# Substitutions in an antibody Fv directed at a cation transporter

An arginine projected from a helix in the middle of the binding site, with a tryptophan one turn away and a glutamate nearby. The target was a cation transporter, possibly a single domain of it, and the binder was an antibody Fv. All structures were computed, and every reported effect rests on a model's assessment of the interface rather than on measurement.

Target sequence: MPYSTIHDLPEPVRHVLPEHAQEIFKAAFNSAYSEYGSESTAMRVAWAAVKKKYMKNTEGHWVIHTQPKK

Starting Fv: VH: QVQLVQSGPEVKKPGTSMKISCKASGFTFDDASTQWVRQARGQRLEWIGWIFNELGFRNYAQKFQERVTITRDMSTSTAYMELSSLRSEDTAVYYCAATVGLLPAFLYWGQGTLVTVSS VL: DIQMTQSPSSLSASVGDRVTITCRASQSVRKNLNWYQQKPGRAPKLLIYAASNLQSGVPSRFSGSGSGTDFTLTISSLQPEDFATYYCQQSYSDPETFGQGTKLEIK

A model of the two together, with the target as the first chain:
Amino acid sequence: MPYSTIHDLPEPVRHVLPEHAQEIFKAAFNSAYSEYGSESTAMRVAWAAVKKKYMKNTEGHWVIHTQPKK
Amino acid sequence: QVQLVQSGPEVKKPGTSMKISCKASGFTFDDASTQWVRQARGQRLEWIGWIFNELGFRNYAQKFQERVTITRDMSTSTAYMELSSLRSEDTAVYYCAATVGLLPAFLYWGQGTLVTVSS
Amino acid sequence: DIQMTQSPSSLSASVGDRVTITCRASQSVRKNLNWYQQKPGRAPKLLIYAASNLQSGVPSRFSGSGSGTDFTLTISSLQPEDFATYYCQQSYSDPETFGQGTKLEIK
């Protein structure tokens, strides 16, 4: 289902990601769902989009990273 | 080589629970969703639900919502499906499958687990 | 839920025949329609995804077409190893649903 605001995102997403990462997730999810119609696929695409900008640190928190894309 | 290896067959009495494991190898478990379906003898495949392995986010078919729990263990690349309050109608072969990347289809399949529920 | 209906339920054909199996959705699934082959005692195997895309390693005699509600799987020249049951699956919306299957028997 497409999400109107980050407050509509599933609890696992809202619980672990900072708000900017949640906005990335929401935008990528909505775009992928519109294209593919599959929630499972849209979830995977949205998470991949988040991981381009964010990484999990040694303390388990998601933070922005600057490493090369490939 | 890509594999999904499921736990062995089970014979259960009505009212009990069963739990099937699905161990993945040969692909990145984190980036995949694990799908669960079943097939009763002579019947079509019936979708149960999925888990996105990285986040643990789950979605279940309404028919199973009250009785199914899908989980995973990231350290062993293993997904699990537990079905409670078993009935004879739950007798089926249960499959796990993986969806990866942009592919909306069930690309990799486990070998199946026969669960027999009889009184 | 989106119901998927396959036709025919079963058929017999000879090696070398062209075989066509159809799948109809109760409402549009756009191109989010997949085809699987299942042999007795085995897990399904993906043949076609997104209506018309041939999965890697699947022989080119298999092809798919359609969009919206009406879809077709074609085997252009049937081989002995193609006896199996074929299922369509919509992957457009949860719950993802499968057709009832088409059992293909080789004469």

Residues were numbered sequentially along each chain, not by an antibody scheme. Each design was built from and compared with the best one so far, termed the working design.

## Heavy-chain L55->I/G101->A

L55 in CDR-H2 rested against target W47, and the backbone of G101 in CDR-H3 hydrogen-bonded to target R44. Against the working design, the variant tied on predicted affinity and was not kept. I55 added contact with target P12 and A101 retained the backbone bond, while heavy-chain L102 left target Y36. These small changes may have offset each other.

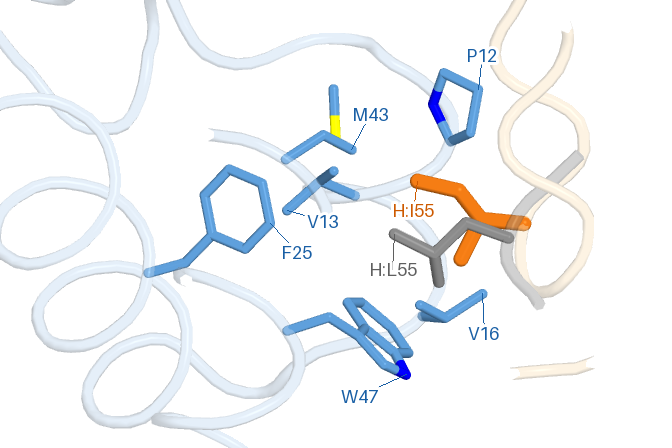
Heavy-chain L55->I near target P12 and W47, with the old side chain gray, the new one orange and target residues blue. Throughout, dashed lines are the polar contacts of just the one model drawn; the description keeps to bonds found in a majority of the models.

## Heavy-chain E54->Q

This substitution neutralized a CDR-H2 glutamate lying against target W47. The predicted outcome for binding was essentially no change, and the working design stood. Q54 packed on the same ring, suggesting that the contact did not need a charge.

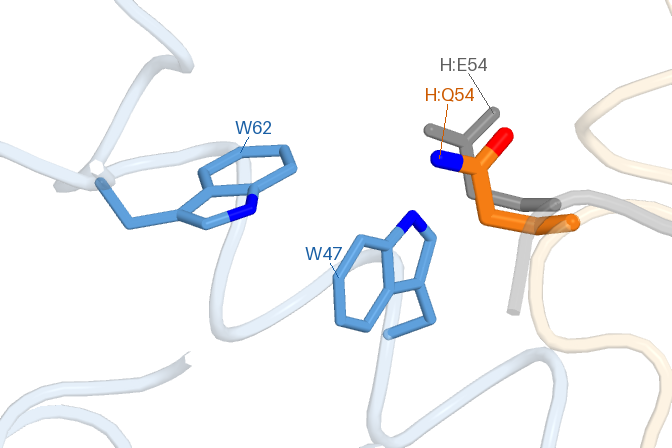
Heavy-chain E54->Q with target W47 and W62.

## Heavy-chain L55->F/light-chain D94->L

L55 contacted target W47, while D94 in CDR-L3 sat near the like-charged target E39. Computed binding was about unaltered, and neither substitution was retained. F55 spread over target P12, V13, V16 and W47, and L94 only grazed E39. The contacts did not explain why wider packing and removal of a repulsion brought no gain.

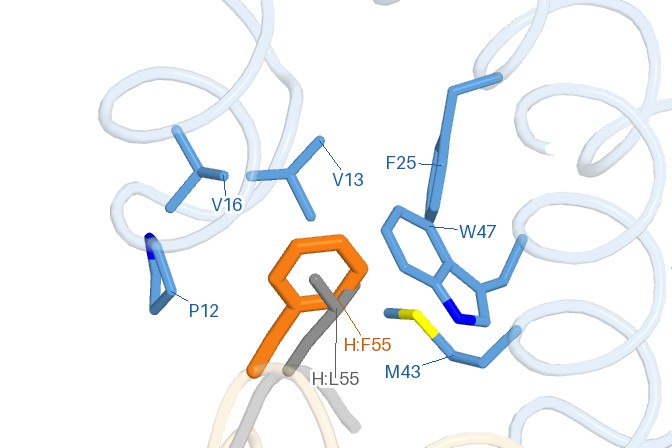
Heavy-chain L55->F among target P12, V13, V16 and W47.

## Heavy-chain S33->Q

S33 in CDR-H1 hydrogen-bonded to target S40. In a word, the prediction was neutral, so serine stayed. Q33 bonded to and packed against target S40 and R44, but heavy-chain T99 lost its bond to S40 and heavy-chain F52 its packing on R44. The longer side chain apparently gained contacts at its neighbors' expense.

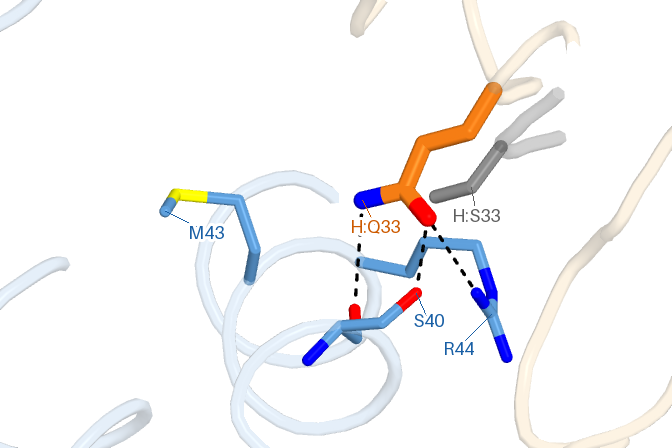
Heavy-chain S33->Q with target S40, M43 and R44.

## Light-chain Y92->W

Y92 in CDR-L3 made only glancing contact with target Y33, Y36, G37 and S38. The variant won on predicted affinity and became the working design. W92 packed on Y36 and G37 and formed a backbone-to-backbone hydrogen bond with S38, while heavy-chain S33 gained a bond to target R44. The broader indole probably covered this helix end better, since glycine leaves the backbone exposed to a flat ring.

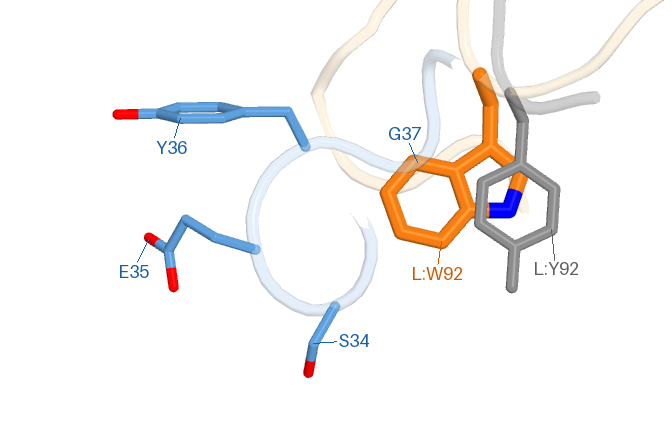
Light-chain Y92->W beside target Y36 and G37.

## Light-chain R30->E

This substitution reversed the charge of R30 in CDR-L1, which lightly touched target S34 and E35. The predicted outcome was a steep decline in binding, and arginine was retained. No reliable pose emerged. Repulsion from E35 and from the negative end of the helix was a plausible but unconfirmed cause.

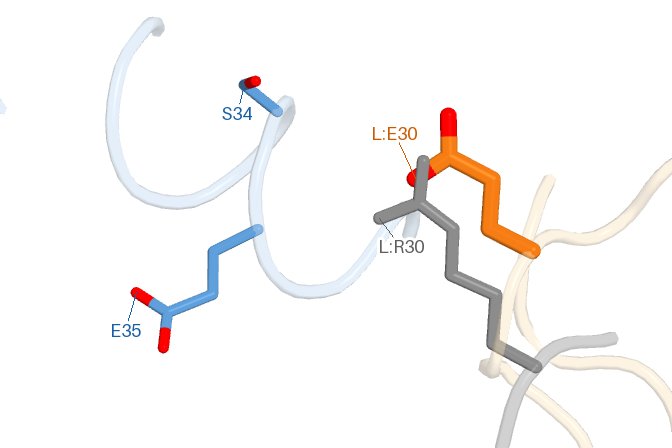
Light-chain R30->E near target S34 and E35.

## Heavy-chain L55->A/L103->I

L55 lay on target W47, and the backbone of L103 in CDR-H3 bonded to target R44. The calculation gave roughly unaltered binding, leaving the working design in place. A55 still reached W47, whereas I103 lost the bond and merely brushed target T41. Heavy-chain D31 also lost its salt bridge to target K51, while heavy-chain F57 shifted from target P10 to P12 and V13. Position 55 thus seemed tolerant of size, although it was never varied alone.

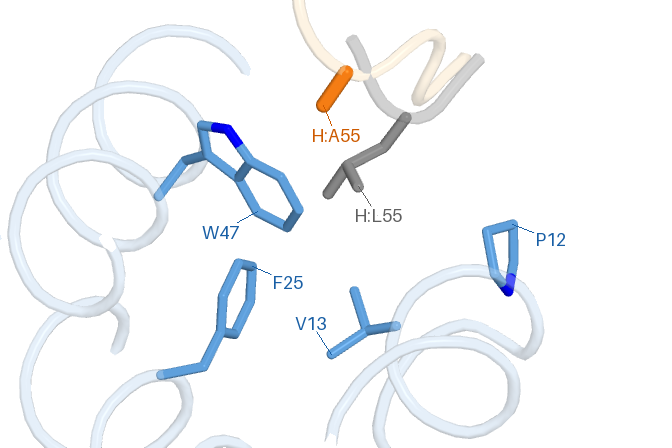
Heavy-chain L55->A with target P12, V13, F25 and W47.

## Heavy-chain T99->S/L102->E

In CDR-H3, T99 hydrogen-bonded to target R44, and L102 skimmed target Y36, T41 and V45. The prediction, in a word, was better, and both substitutions were carried forward. S99 gave up the bond, but E102 packed on Y36 and V45, and light-chain E96 gained a bond to target S38. Glutamate may have supplied packing through its methylenes while keeping its charge solvated, though neither substitution could be credited separately.

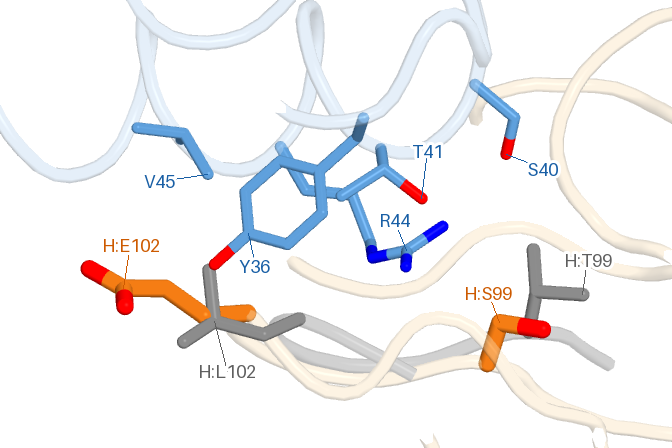
Heavy-chain T99->S/L102->E with target Y36, T41, R44 and V45.

## Heavy-chain D31->F/G101->N

D31 in CDR-H1 formed a salt bridge with target K51, and G101 bonded to target R44 through its backbone. This variant lost heavily on predicted affinity and was discarded. F31 only packed against K51, while N101 preserved the backbone bond. The missing charge pair may have contributed, but it had disappeared without net cost in L55->A/L103->I, so aromatic bulk at 31 or strain at 101 were also candidates.

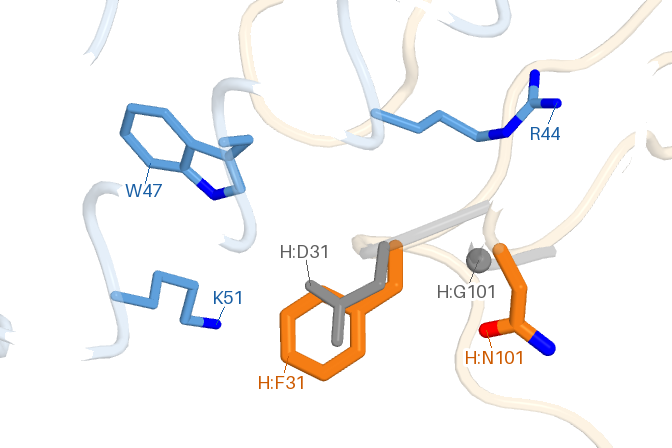
Heavy-chain D31->F/G101->N with target R44, W47 and K51.

## Heavy-chain S99->R

Arginine replaced a serine at the edge of contact with target R44. The modelled result was a severe decline in binding, so S99 remained. R99 pressed against R44, and heavy-chain S33 lost its bond to that residue. Crowding a second positive charge into this spot was the likely cause.

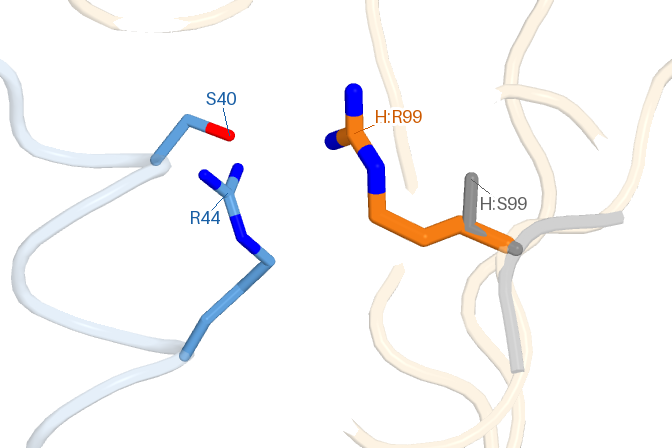
Heavy-chain S99->R near target S40 and R44, with the old binder overlaid on the new pose.

## Heavy-chain D31->Y/S33->F

D31 paired with target K51, and S33 bonded to target S40 and R44. Computed binding was far weaker, and the design was dropped. The complex could not be placed with confidence. Two aromatic rings may have overfilled this polar region, but their effects were not separable.

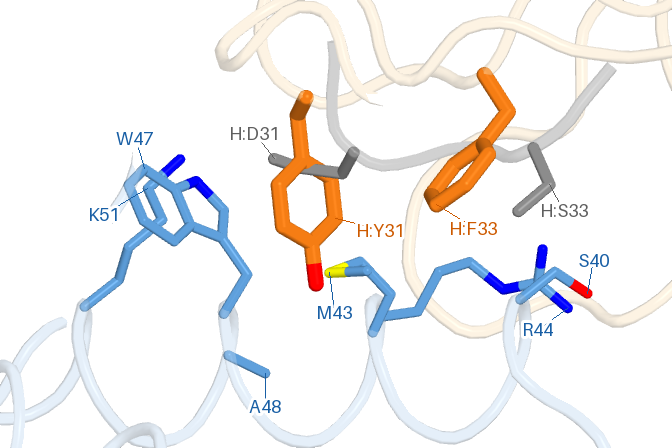
Heavy-chain D31->Y/S33->F with target S40, R44, W47 and K51.

## Heavy-chain A32->S/F57->Y

A32 in CDR-H1 scarcely contacted target R44, while F57 in CDR-H2 packed on target P10 and M43. The predicted verdict was better, and this became the working design. S32 remained peripheral. Y57 kept the ring's contacts and added packing and a hydrogen bond with target E39. A hydroxyl suited to that carboxylate offered the simplest explanation, although a contribution from S32 was not excluded.

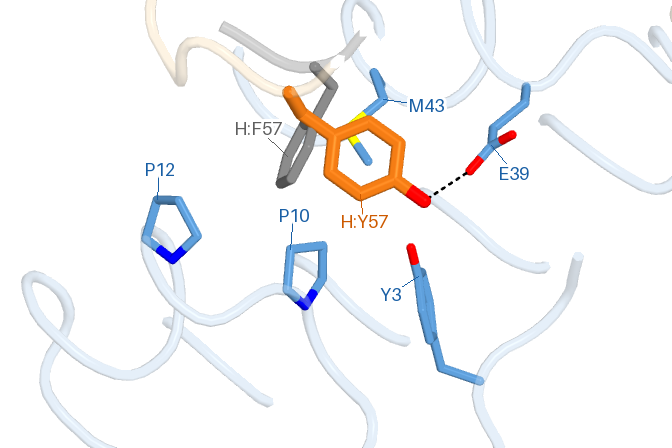
Heavy-chain F57->Y with target P10, E39 and M43.

## Heavy-chain S33->D/Y57->D

S33 bonded to target S40 and R44, and Y57 engaged target P10, E39 and M43. Against the working design, the variant lost on predicted affinity and was set aside. D33 kept the S40 bond and formed a salt bridge with R44, but D57 replaced the bond to E39 with a nearby like charge. That repulsion and the lost ring may have outweighed the new ion pair.

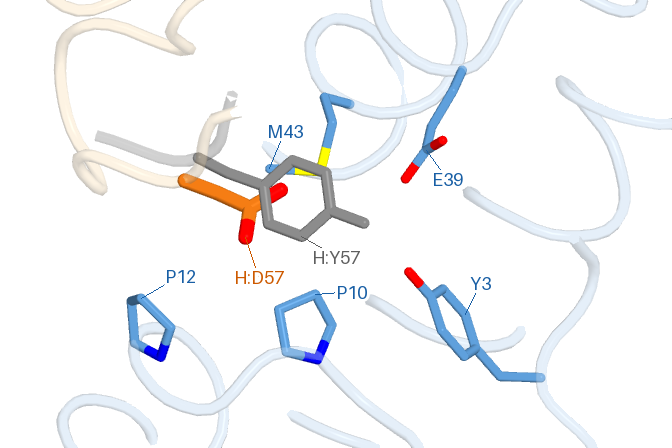
Heavy-chain Y57->D with target P10, E39 and M43.

## Heavy-chain F52->L/V100->T

F52 in CDR-H2 spanned target M43, R44 and W47, while V100 in CDR-H3 had little contact with R44. The expected outcome for binding was a decline, and neither substitution was adopted. L52 reached the same residues and T100 stayed marginal. Heavy-chain E54 gained polar contacts with W47 and target K51, but the binder lost contacts with target S34, Y36 and S40. Leucine may have fitted this surface less well than a flat ring.

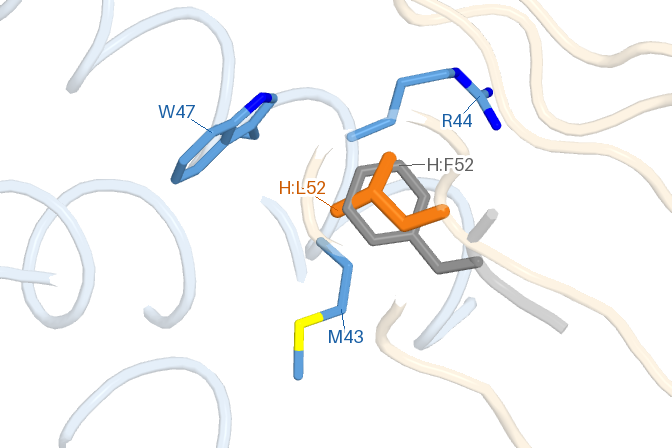
Heavy-chain F52->L against target M43, R44 and W47.

## Heavy-chain S33->W/F52->V

S33 bonded to target S40 and R44, and F52 covered target M43, R44 and W47. Much weaker binding was computed, and the working design was unchanged. The pose shifted, with W33 packing on M43 and R44 and V52 touching only M43. Heavy-chain G101 lost its bond to R44. The indole probably intruded where the serine had fitted, while valine was too short to reach W47.

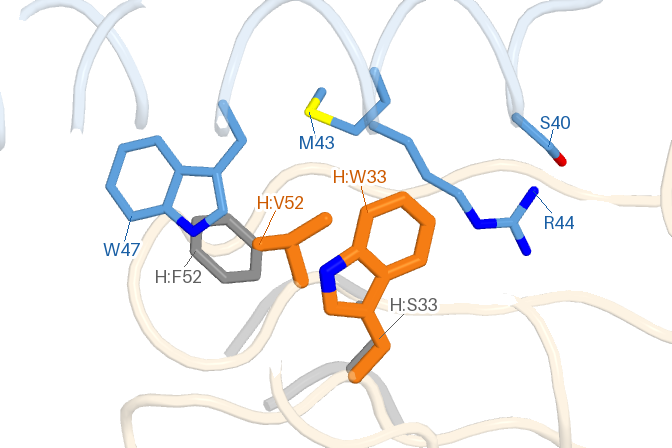
Heavy-chain S33->W/F52->V with target S40, M43, R44 and W47, showing the old binder overlaid on the new pose.

## Final design and preferences of the target

The best design carried heavy-chain A32->S/F57->Y/T99->S/L102->E and light-chain Y92->W. Its interface was confidently modelled, and it was predicted to bind far better than the starting Fv.

Final Fv: VH: QVQLVQSGPEVKKPGTSMKISCKASGFTFDDSSTQWVRQARGQRLEWIGWIFNELGYRNYAQKFQERVTITRDMSTSTAYMELSSLRSEDTAVYYCAASVGELPAFLYWGQGTLVTVSS VL: DIQMTQSPSSLSASVGDRVTITCRASQSVRKNLNWYQQKPGRAPKLLIYAASNLQSGVPSRFSGSGSGTDFTLTISSLQPEDFATYYCQQSWSDPETFGQGTKLEIK

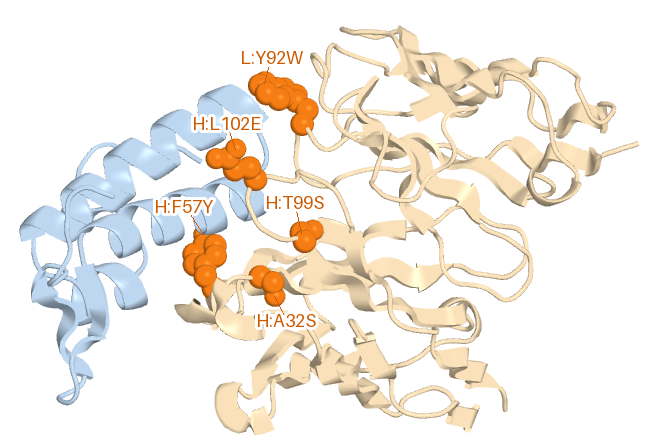
The final complex, with the target pale blue, the binder pale orange and side chains differing from the start as orange spheres.

The predictions favored surrounding target R44 with neutral hydrogen-bonding groups, supplied by heavy-chain S33 and the backbones of heavy-chain G101 and L103, with a small residue at heavy-chain 99. They favored aromatic rings on either side: heavy-chain F52 over target M43 and W47, heavy-chain Y57 bonding to target E39, and light-chain W92 on target Y36 and G37. Heavy-chain E102 suited target Y36 and V45, and heavy-chain D31 complemented target K51. Heavy-chain positions 54 and 55 appeared permissive.

The clearest things to avoid were arginine at heavy-chain 99 and glutamate at light-chain 30, each near a like charge on the target. On the weaker evidence of paired substitutions, the predictions also disfavored aromatics at heavy-chain 31 or 33, aspartate at 57 and smaller aliphatic residues at 52.